# Mutating an antibody against a STAS domain

The binder, an antibody Fv, covers an arginine-rich surface of a STAS domain-containing protein from Pseudomonadota, including both ends of the target's chain. All structures and binding effects here are computed and may be mistaken.

Target: MSQDAPRSWRPTTQLTFETAGEMRDAARRAVAEGARRIDLSEVPQADSAGLALLLDVCREAKRQKQSIDIVGLPDGLTSLADLYGVSDLLPLADSASA

Starting binder: VH: QVQLQESGAEVMKPGASVKISCKATGYNFTRSYLEWVKQRPGHGLEWIGEISPRYGTAYYNEKFKGKATFTADTSSNTAYMQLSSLTSEDSAVYYCARSAADAFYWGQGTTLTVSS VL: DIELTQSPATLSVTPGDSVSLSCRASQSVAGDLHWYQQKSHESPRLLIKYATQSLSGIPSRFSGSGSGTDFTLSINSVETEDFGMYFCQQSYRSPLTFGGGTKLEIK

Folding the sequences together gives this model.
Amino acid sequence: MSQDAPRSWRPTTQLTFETAGEMRDAARRAVAEGARRIDLSEVPQADSAGLALLLDVCREAKRQKQSIDIVGLPDGLTSLADLYGVSDLLPLADSASA
Amino acid sequence: QVQLQESGAEVMKPGASVKISCKATGYNFTRSYLEWVKQRPGHGLEWIGEISPRYGTAYYNEKFKGKATFTADTSSNTAYMQLSSLTSEDSAVYYCARSAADAFYWGQGTTLTVSS
Amino acid sequence: DIELTQSPATLSVTPGDSVSLSCRASQSVAGDLHWYQQKSHESPRLLIKYATQSLSGIPSRFSGSGSGTDFTLSINSVETEDFGMYFCQQSYRSPLTFGGGTKLEIK
């Protein structure tokens, strides 16, 4: 566990075909450095390449025996995950209430 | 609806060990880290560490390595913290908390008193 | 370790006053700063997450602001049930750390 690495990976750019390679590398580094959370709340848009990226990163976290949460999943990705039958593979954070 | 129920207050002698339990209901126990925190009057809140119940992977604040040990039982949705070699400095309220995206949702706390 | 310094240590006010509680981090925690209330004989309760995000069930008079190293919890028109301790907590890096707290008390 690195003290130089944030516990959350919080991209602010799109997760699309155009950015997927760079974003995949960034997300995998965050997981390798101990991230607990993928925060997509500031992602302006995402497509099926973004979904594939998330599935890949979650598989990597599982391989490293590291629990990770996804928050702020864009509605478009929710619909795509349903369409492709992969919603169960996304570790979406539970709702919290005070 | 999320609830974390800790075991009851403990009074222990120096040198003993104690195991505090934290039973979770109302959420998927294996989807979130479970956190442990110590609170003493005048010393504030100190993070002891966390455990991933899915994998049993535990991470400790260096200050508490050798003092605290975490386990989790996914069949009973219960996490445990064992404190060893108790001293008066271990007298405190101990909280478990569920982290959802790193914000804490707290149990009721367990008071531990270590006295001779 | 990221040190969180809360000020003031004690804040004495009359119900109806508006107050601001400060939390300063020794290094940037980006927006990964949370606020808790702890009343006497109770466990902490989450008020604000990620510096500014309000929560269902928390009165709207509580709001948060800031990023990086300087954070503020604001309580607009304090009510009698608001008296107690307030803690900030960073989740940016391990180990997770808490501020020393601000006691909000009746004048």

Numbering is sequential along each chain. Every variant is built on and compared with the incumbent, the best design so far.

## Heavy-chain Y33F+E35P+E50F

Problem: Y33 touches target R36 and S67, E35 grazes target R7, and E50 salt-bridges target R7 and R36. Does this trio favour binding or disfavour it?

Solution: The prediction strongly disfavours it. No reliable pose emerges. Lost charge pairing or backbone strain from proline could be responsible.

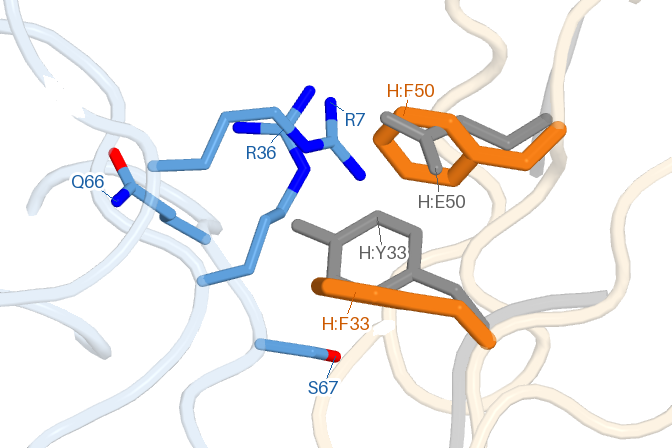
Heavy-chain Y33F+E50F overlaid on the earlier pose near target R7, R36 and S67, with old side chains gray, new ones orange and target residues blue. Throughout, dashed lines are the polar contacts of just the one model drawn; some don't hold up in repeat predictions, and the text doesn't count them.

## Heavy-chain Y33W+F104Y + light-chain S94D

Problem: Y33 hydrogen-bonds to the target S67 backbone, F104 has no stable contact, and S94 hydrogen-bonds to target R7. Do these mutations cost any binding?

Solution: No, predicted binding improves, and this variant becomes the incumbent. In a shifted pose, W33 hydrogen-bonds to target D69, light-chain D94 salt-bridges target R7 and R36, and heavy-chain R31 pairs with target D94. Better charge matching probably contributes.

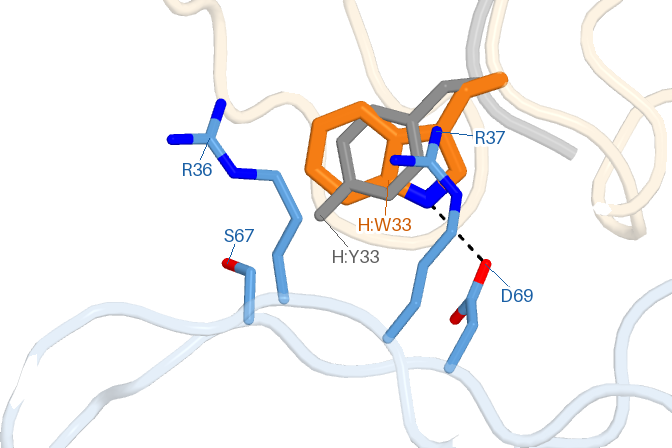
Heavy-chain Y33W in the new pose, near target R36, S67 and D69.

## Heavy-chain A101L

Problem: A101, in CDR-H3, rests against target V71. With leucine there, should we expect improvement?

Solution: No, expect no meaningful change; the incumbent stays. Leucine also reaches target R37, but heavy-chain A100 leaves target A96, perhaps offsetting the gain.

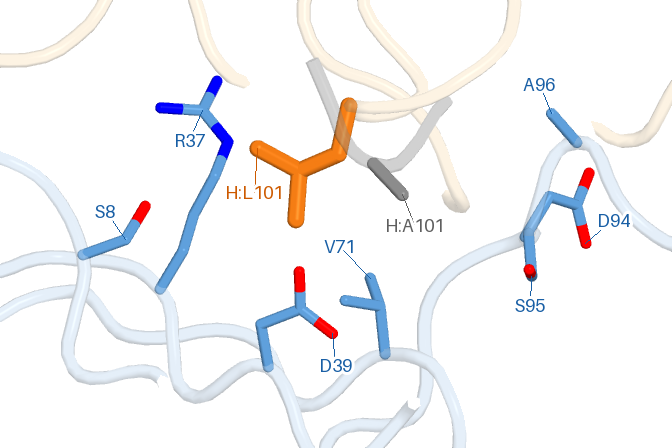
Heavy-chain A101L beside target R37, V71 and A96.

## Heavy-chain S32E + light-chain R93K+D94L

Problem: S32 grazes target D94, R93 hydrogen-bonds to the target D4 backbone, and light-chain D94 salt-bridges target R7 and R36. What is the impact on binding strength?

Solution: Predicted strength decreases. K93 drops the hydrogen bond, L94 touches target Q3 and R7 without balancing any charge, and E32 makes no lasting contact. The pose moves, plausibly because polar anchors are gone.

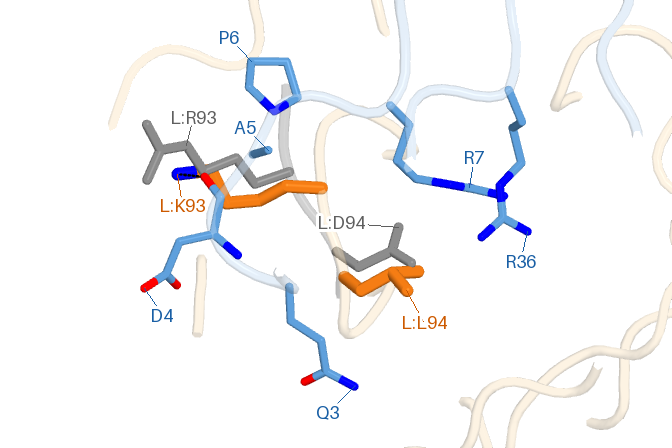
Light-chain R93K+D94L near target D4, R7 and R36.

## Light-chain D94E

Problem: This CDR-L3 aspartate pairs with target R7 and R36. Is binding preserved, improved or reduced with glutamate?

Solution: Preserved, as modelled; the incumbent stays. Both salt bridges survive, suggesting that charge matters more than length here.

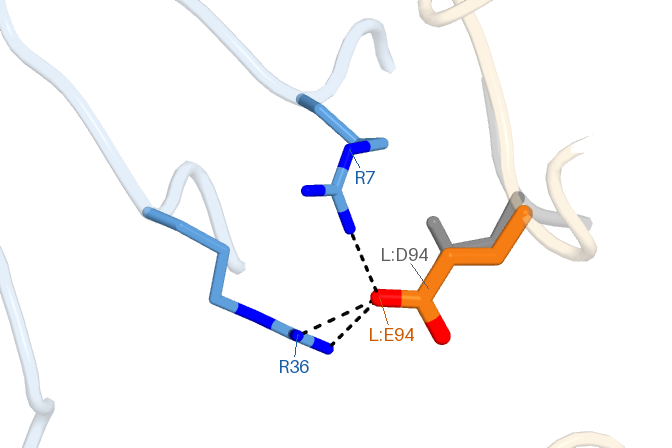
Light-chain D94E with target R7 and R36.

## Heavy-chain Y105W

Problem: Y105 lies against target A96. Does tryptophan favour binding or disfavour it?

Solution: Neither, by prediction, so tyrosine stays. The larger ring meets the same alanine, which probably offers little extra surface.

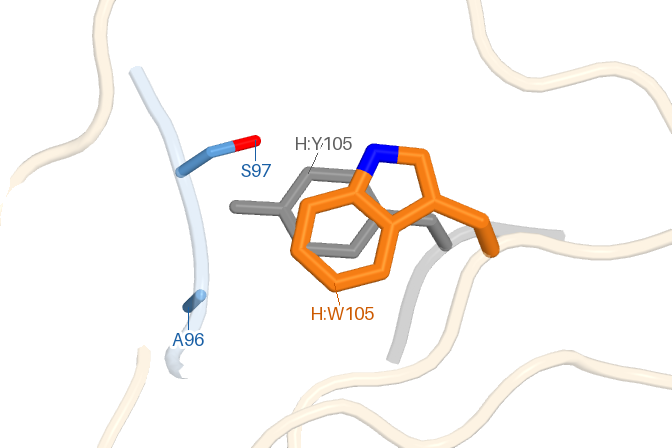
Heavy-chain Y105W near target A96 and S97.

## Heavy-chain D102E

Problem: D102, in CDR-H3, salt-bridges target R37. Does glutamate cost us any binding?

Solution: No, it gains predicted binding and becomes the incumbent. E102 pairs with both target R7 and R37, probably because its extra methylene extends the acid's reach.

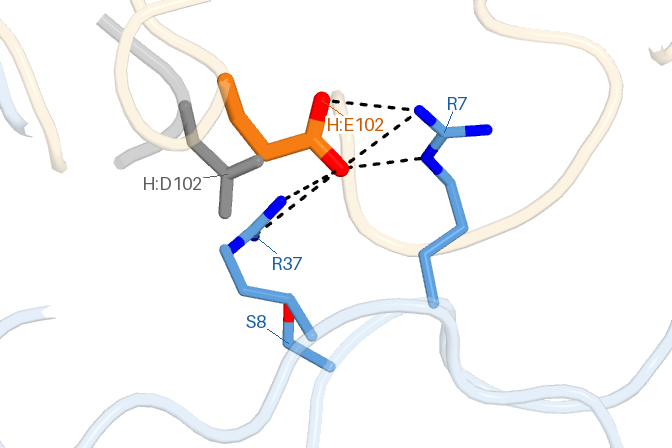
Heavy-chain D102E with target R7 and R37.

## Heavy-chain Y27I+R31Y+E50K

Problem: Y27 grazes target D94, R31 salt-bridges it, and E50 pairs with target R7 and R36. Should we expect these mutations to improve the binder?

Solution: No, expect a decline. The pose shifts: I27 skims the target's tail, Y31 rests on target P91 and L92, and K50 sits near target R7. Lost salt bridges and repulsion between positive charges are likely causes.

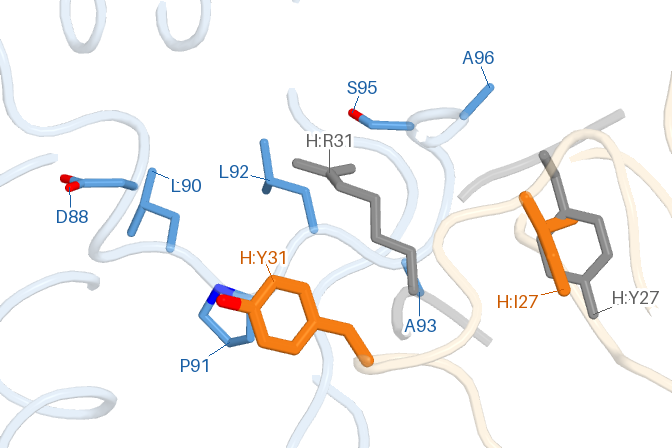
Heavy-chain R31Y+Y27I in the new pose, near target P91, L92 and A93.

## Light-chain K49I

Problem: Framework residue K49 hydrogen-bonds to the target A96 backbone. How does isoleucine affect binding strength?

Solution: Computed strength is essentially unaffected; the incumbent stays. Isoleucine only brushes target A96, so the hydrogen bond seems dispensable.

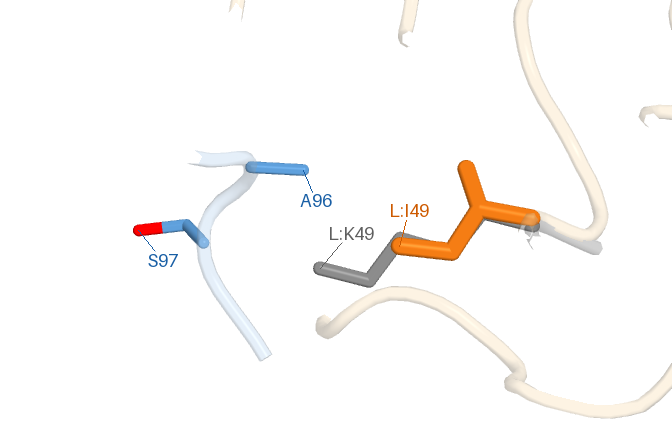
Light-chain K49I near target A96 and S97.

## Heavy-chain E102L + light-chain Y50G+D94N

Problem: E102 salt-bridges target R7 and R37, Y50 leans on target R10, and light-chain D94 pairs with target R7 and R36. Is binding preserved, improved or reduced?

Solution: Reduced, the prediction says. L102 and G50 lose contact, while N94 offers target R7 only a hydrogen bond. Removing two acids from among arginines probably hurts.

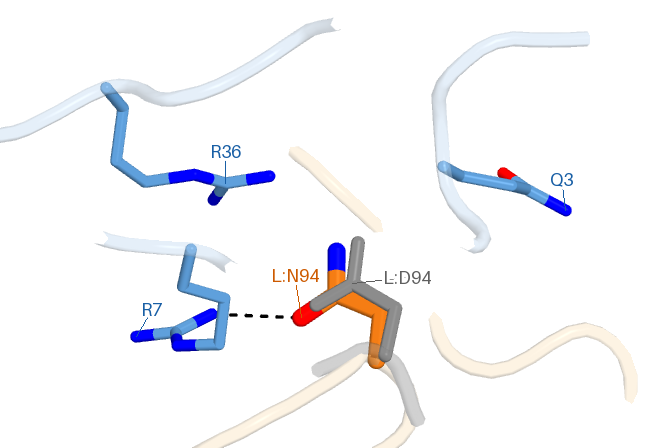
Light-chain D94N near target Q3, R7 and R36.

## Heavy-chain A101L+A103V + light-chain A30V

Problem: A101 touches target V71, D94 and S95, A103 grazes target A96, and A30 has no stable contact. Does this combination favour binding or disfavour it?

Solution: The prediction favours it, giving a new incumbent. L101 fits against target R37, D39 and V71, and heavy-chain E35 and E50 gain salt bridges to target R37. Neither valine contacts the target steadily. Since A101L alone was neutral earlier, the gain may depend on the valines or E102 shaping the loops.

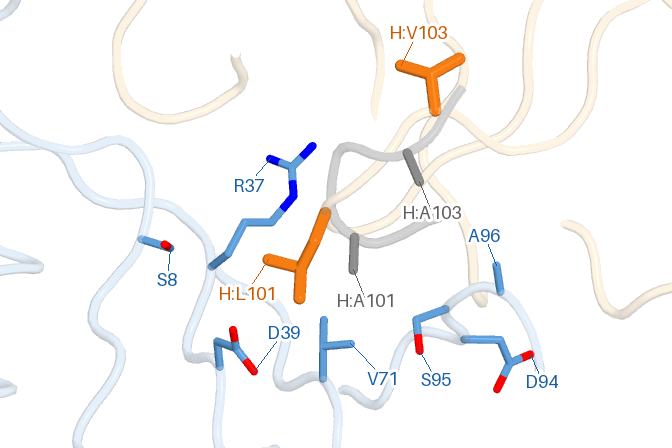
Heavy-chain A101L+A103V near target R37, D39 and V71.

## Heavy-chain W33Y

Problem: W33, in CDR-H1, lies against target R36 and R37 and hydrogen-bonds to target D69. Does tyrosine cost any binding?

Solution: Yes, predicted binding falls. Tyrosine touches all three but lacks that hydrogen bond, suggesting that tryptophan's ring NH is better placed.

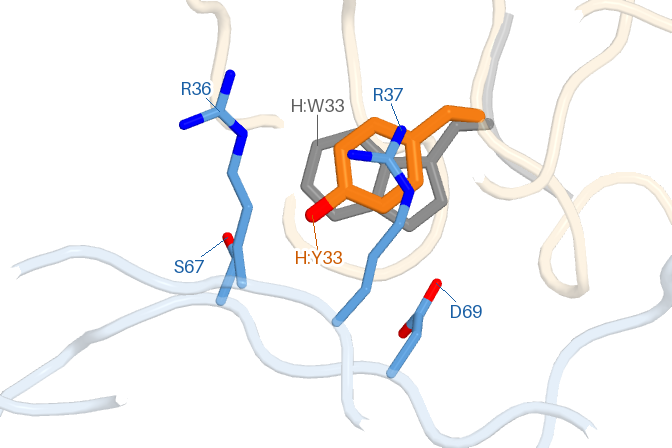
Heavy-chain W33Y with target R36, R37 and D69.

## Heavy-chain L101I + light-chain S91L+R93G

Problem: L101 touches target R37, D39 and V71, the S91 backbone hydrogen-bonds to target R7, and R93 covers target D4 to P6. Should we expect improvement?

Solution: No, expect a steep decline. I101 keeps only target V71, while L91 and G93 merely brush the target. Two parts of the interface seem to loosen together.

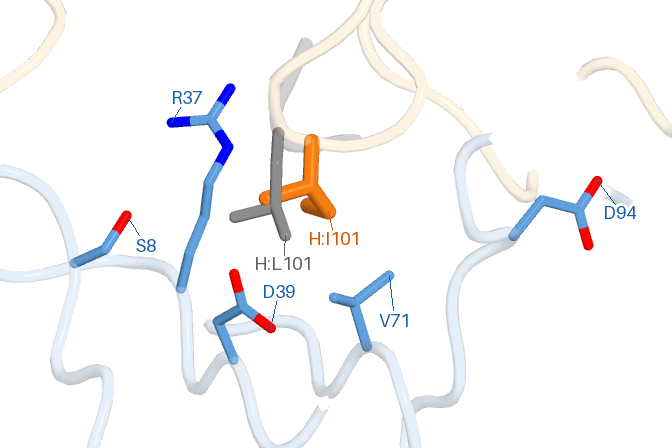
Heavy-chain L101I near target R37, D39 and V71.

## Heavy-chain R31W+Y104W + light-chain L96Y

Problem: R31 salt-bridges target D94, Y104 hydrogen-bonds to that residue's backbone, and L96 touches target R7. What happens to binding strength?

Solution: Predicted strength drops sharply. Y96 adds a hydrogen bond to target R7, but W31 touches only target P91 and W104 disengages. The bulkier rings may force the accompanying pose shift, which breaks salt bridges to target R37.

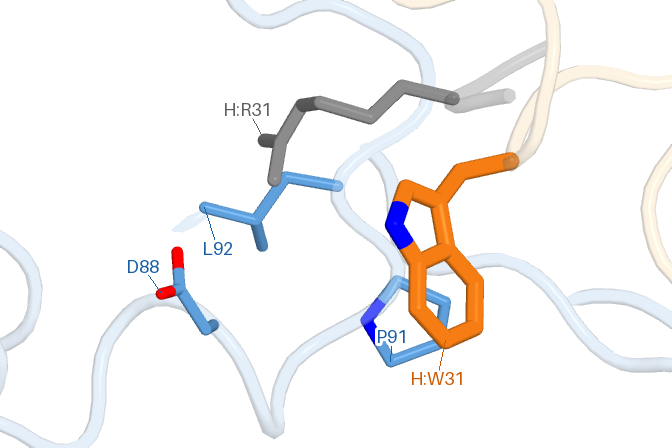
Heavy-chain R31W in the new pose, near target D88, P91 and L92.

## Heavy-chain L101Y + light-chain Y50F+L55A

Problem: L101 sits against target R37, D39 and V71, Y50 against target R10, and L55 against target A96. Is binding preserved, improved or reduced?

Solution: Greatly reduced, as modelled. Y101 adds a hydrogen bond to target D39, but F50 and A55 pull away, and heavy-chain A100 loses target R37 and V71. Tyrosine may crowd its loop, though the contacts do not clearly explain so large a fall.

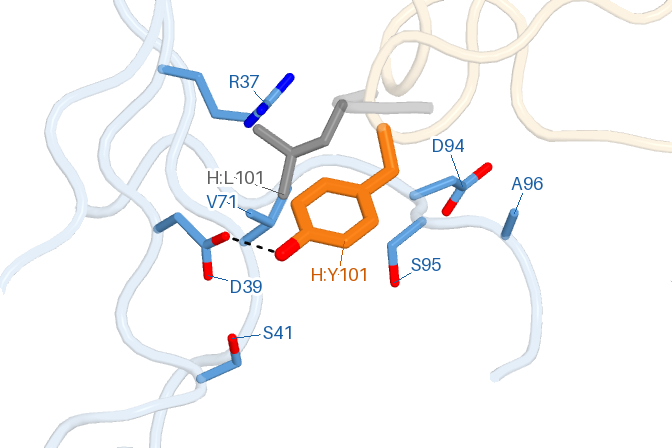
Heavy-chain L101Y near target R37, D39 and V71.

## Heavy-chain W33R+A100V + light-chain R93K

Problem: W33 touches target R36, R37 and D69, A100 touches target R37, V71 and A93, and R93 covers target D4 to P6. Do these mutations favour binding or disfavour it?

Solution: The prediction disfavours them. R33 salt-bridges target D69 but brings positive charge near target R37, which loses its bridges to heavy-chain E35 and E50. The pose shifts, V100 moves to the target's tail, and K93 leaves target P6. Repulsion and crowding may both contribute.

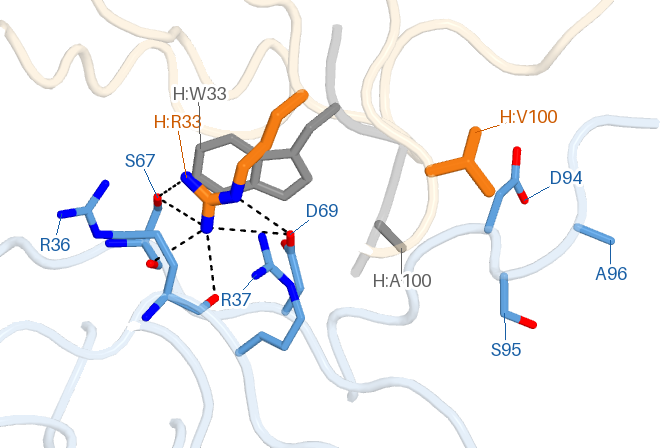
Heavy-chain W33R+A100V near target R36, R37, D69 and A96.

## Heavy-chain R54W+Y59E+R98Y

Problem: R54 salt-bridges target D69, Y59 rests on target R36, and R98 salt-bridges target D94. Do these mutations cost any binding?

Solution: Yes, much predicted binding is lost. W54 and Y98 disengage, E59 only grazes target R36, and the pose shifts. The two binder arginines probably helped hold it in place.

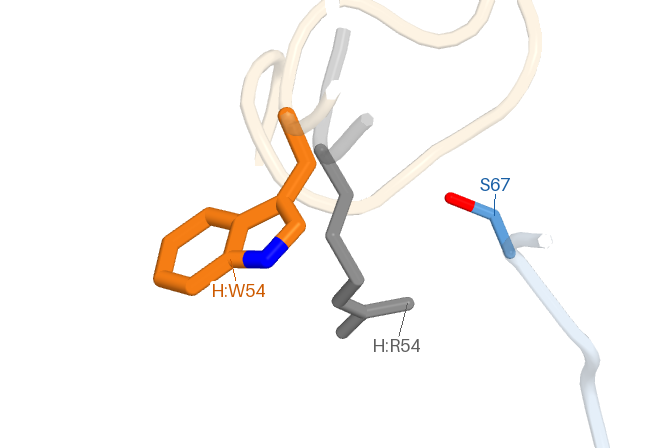
Heavy-chain R54W in the new pose, near target S67.

## What this target wants

The best design carries heavy-chain Y33W+A101L+D102E+A103V+F104Y and light-chain A30V+S94D. Its interface is confidently modelled, and it is predicted to bind far better than the start.

Final binder: VH: QVQLQESGAEVMKPGASVKISCKATGYNFTRSWLEWVKQRPGHGLEWIGEISPRYGTAYYNEKFKGKATFTADTSSNTAYMQLSSLTSEDSAVYYCARSALEVYYWGQGTTLTVSS VL: DIELTQSPATLSVTPGDSVSLSCRASQSVVGDLHWYQQKSHESPRLLIKYATQSLSGIPSRFSGSGSGTDFTLSINSVETEDFGMYFCQQSYRDPLTFGGGTKLEIK

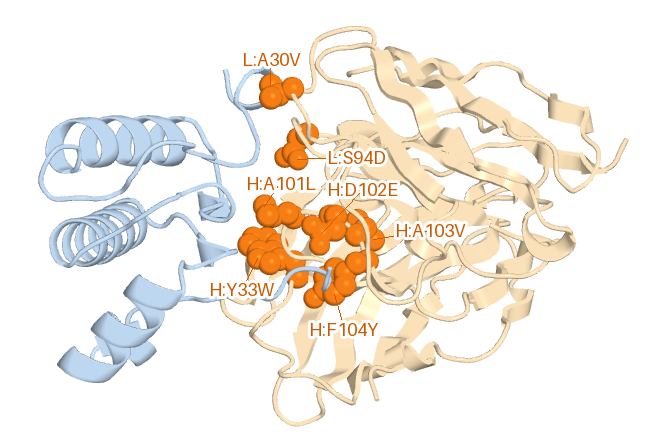
The final complex, with the target pale blue, the binder pale orange and mutated side chains as orange spheres.

The predictions favour matched charges. Acids at heavy-chain 35 and 50 and light-chain 94, where aspartate or glutamate serves, meet target R7, R36 and R37. Arginines at heavy-chain 31, 54 and 98 meet target D69 and D94. Glutamate is preferred to aspartate at heavy-chain 102, although in the final model it contacts target A96 instead of the arginines.

They also favour tryptophan at heavy-chain 33, against target R36 and R37 and bonded to D69. Small heavy-chain A100 and aliphatic L101 cover target V71, heavy-chain Y104 holds the C-terminal tail, and light-chain R93 holds the N-terminal end.

The modelled losses argue against neutralising the acids, adding positive charge beside the target's arginines, or trading salt bridges for aromatic bulk. These warnings come from combined mutations, so each position's share remains uncertain.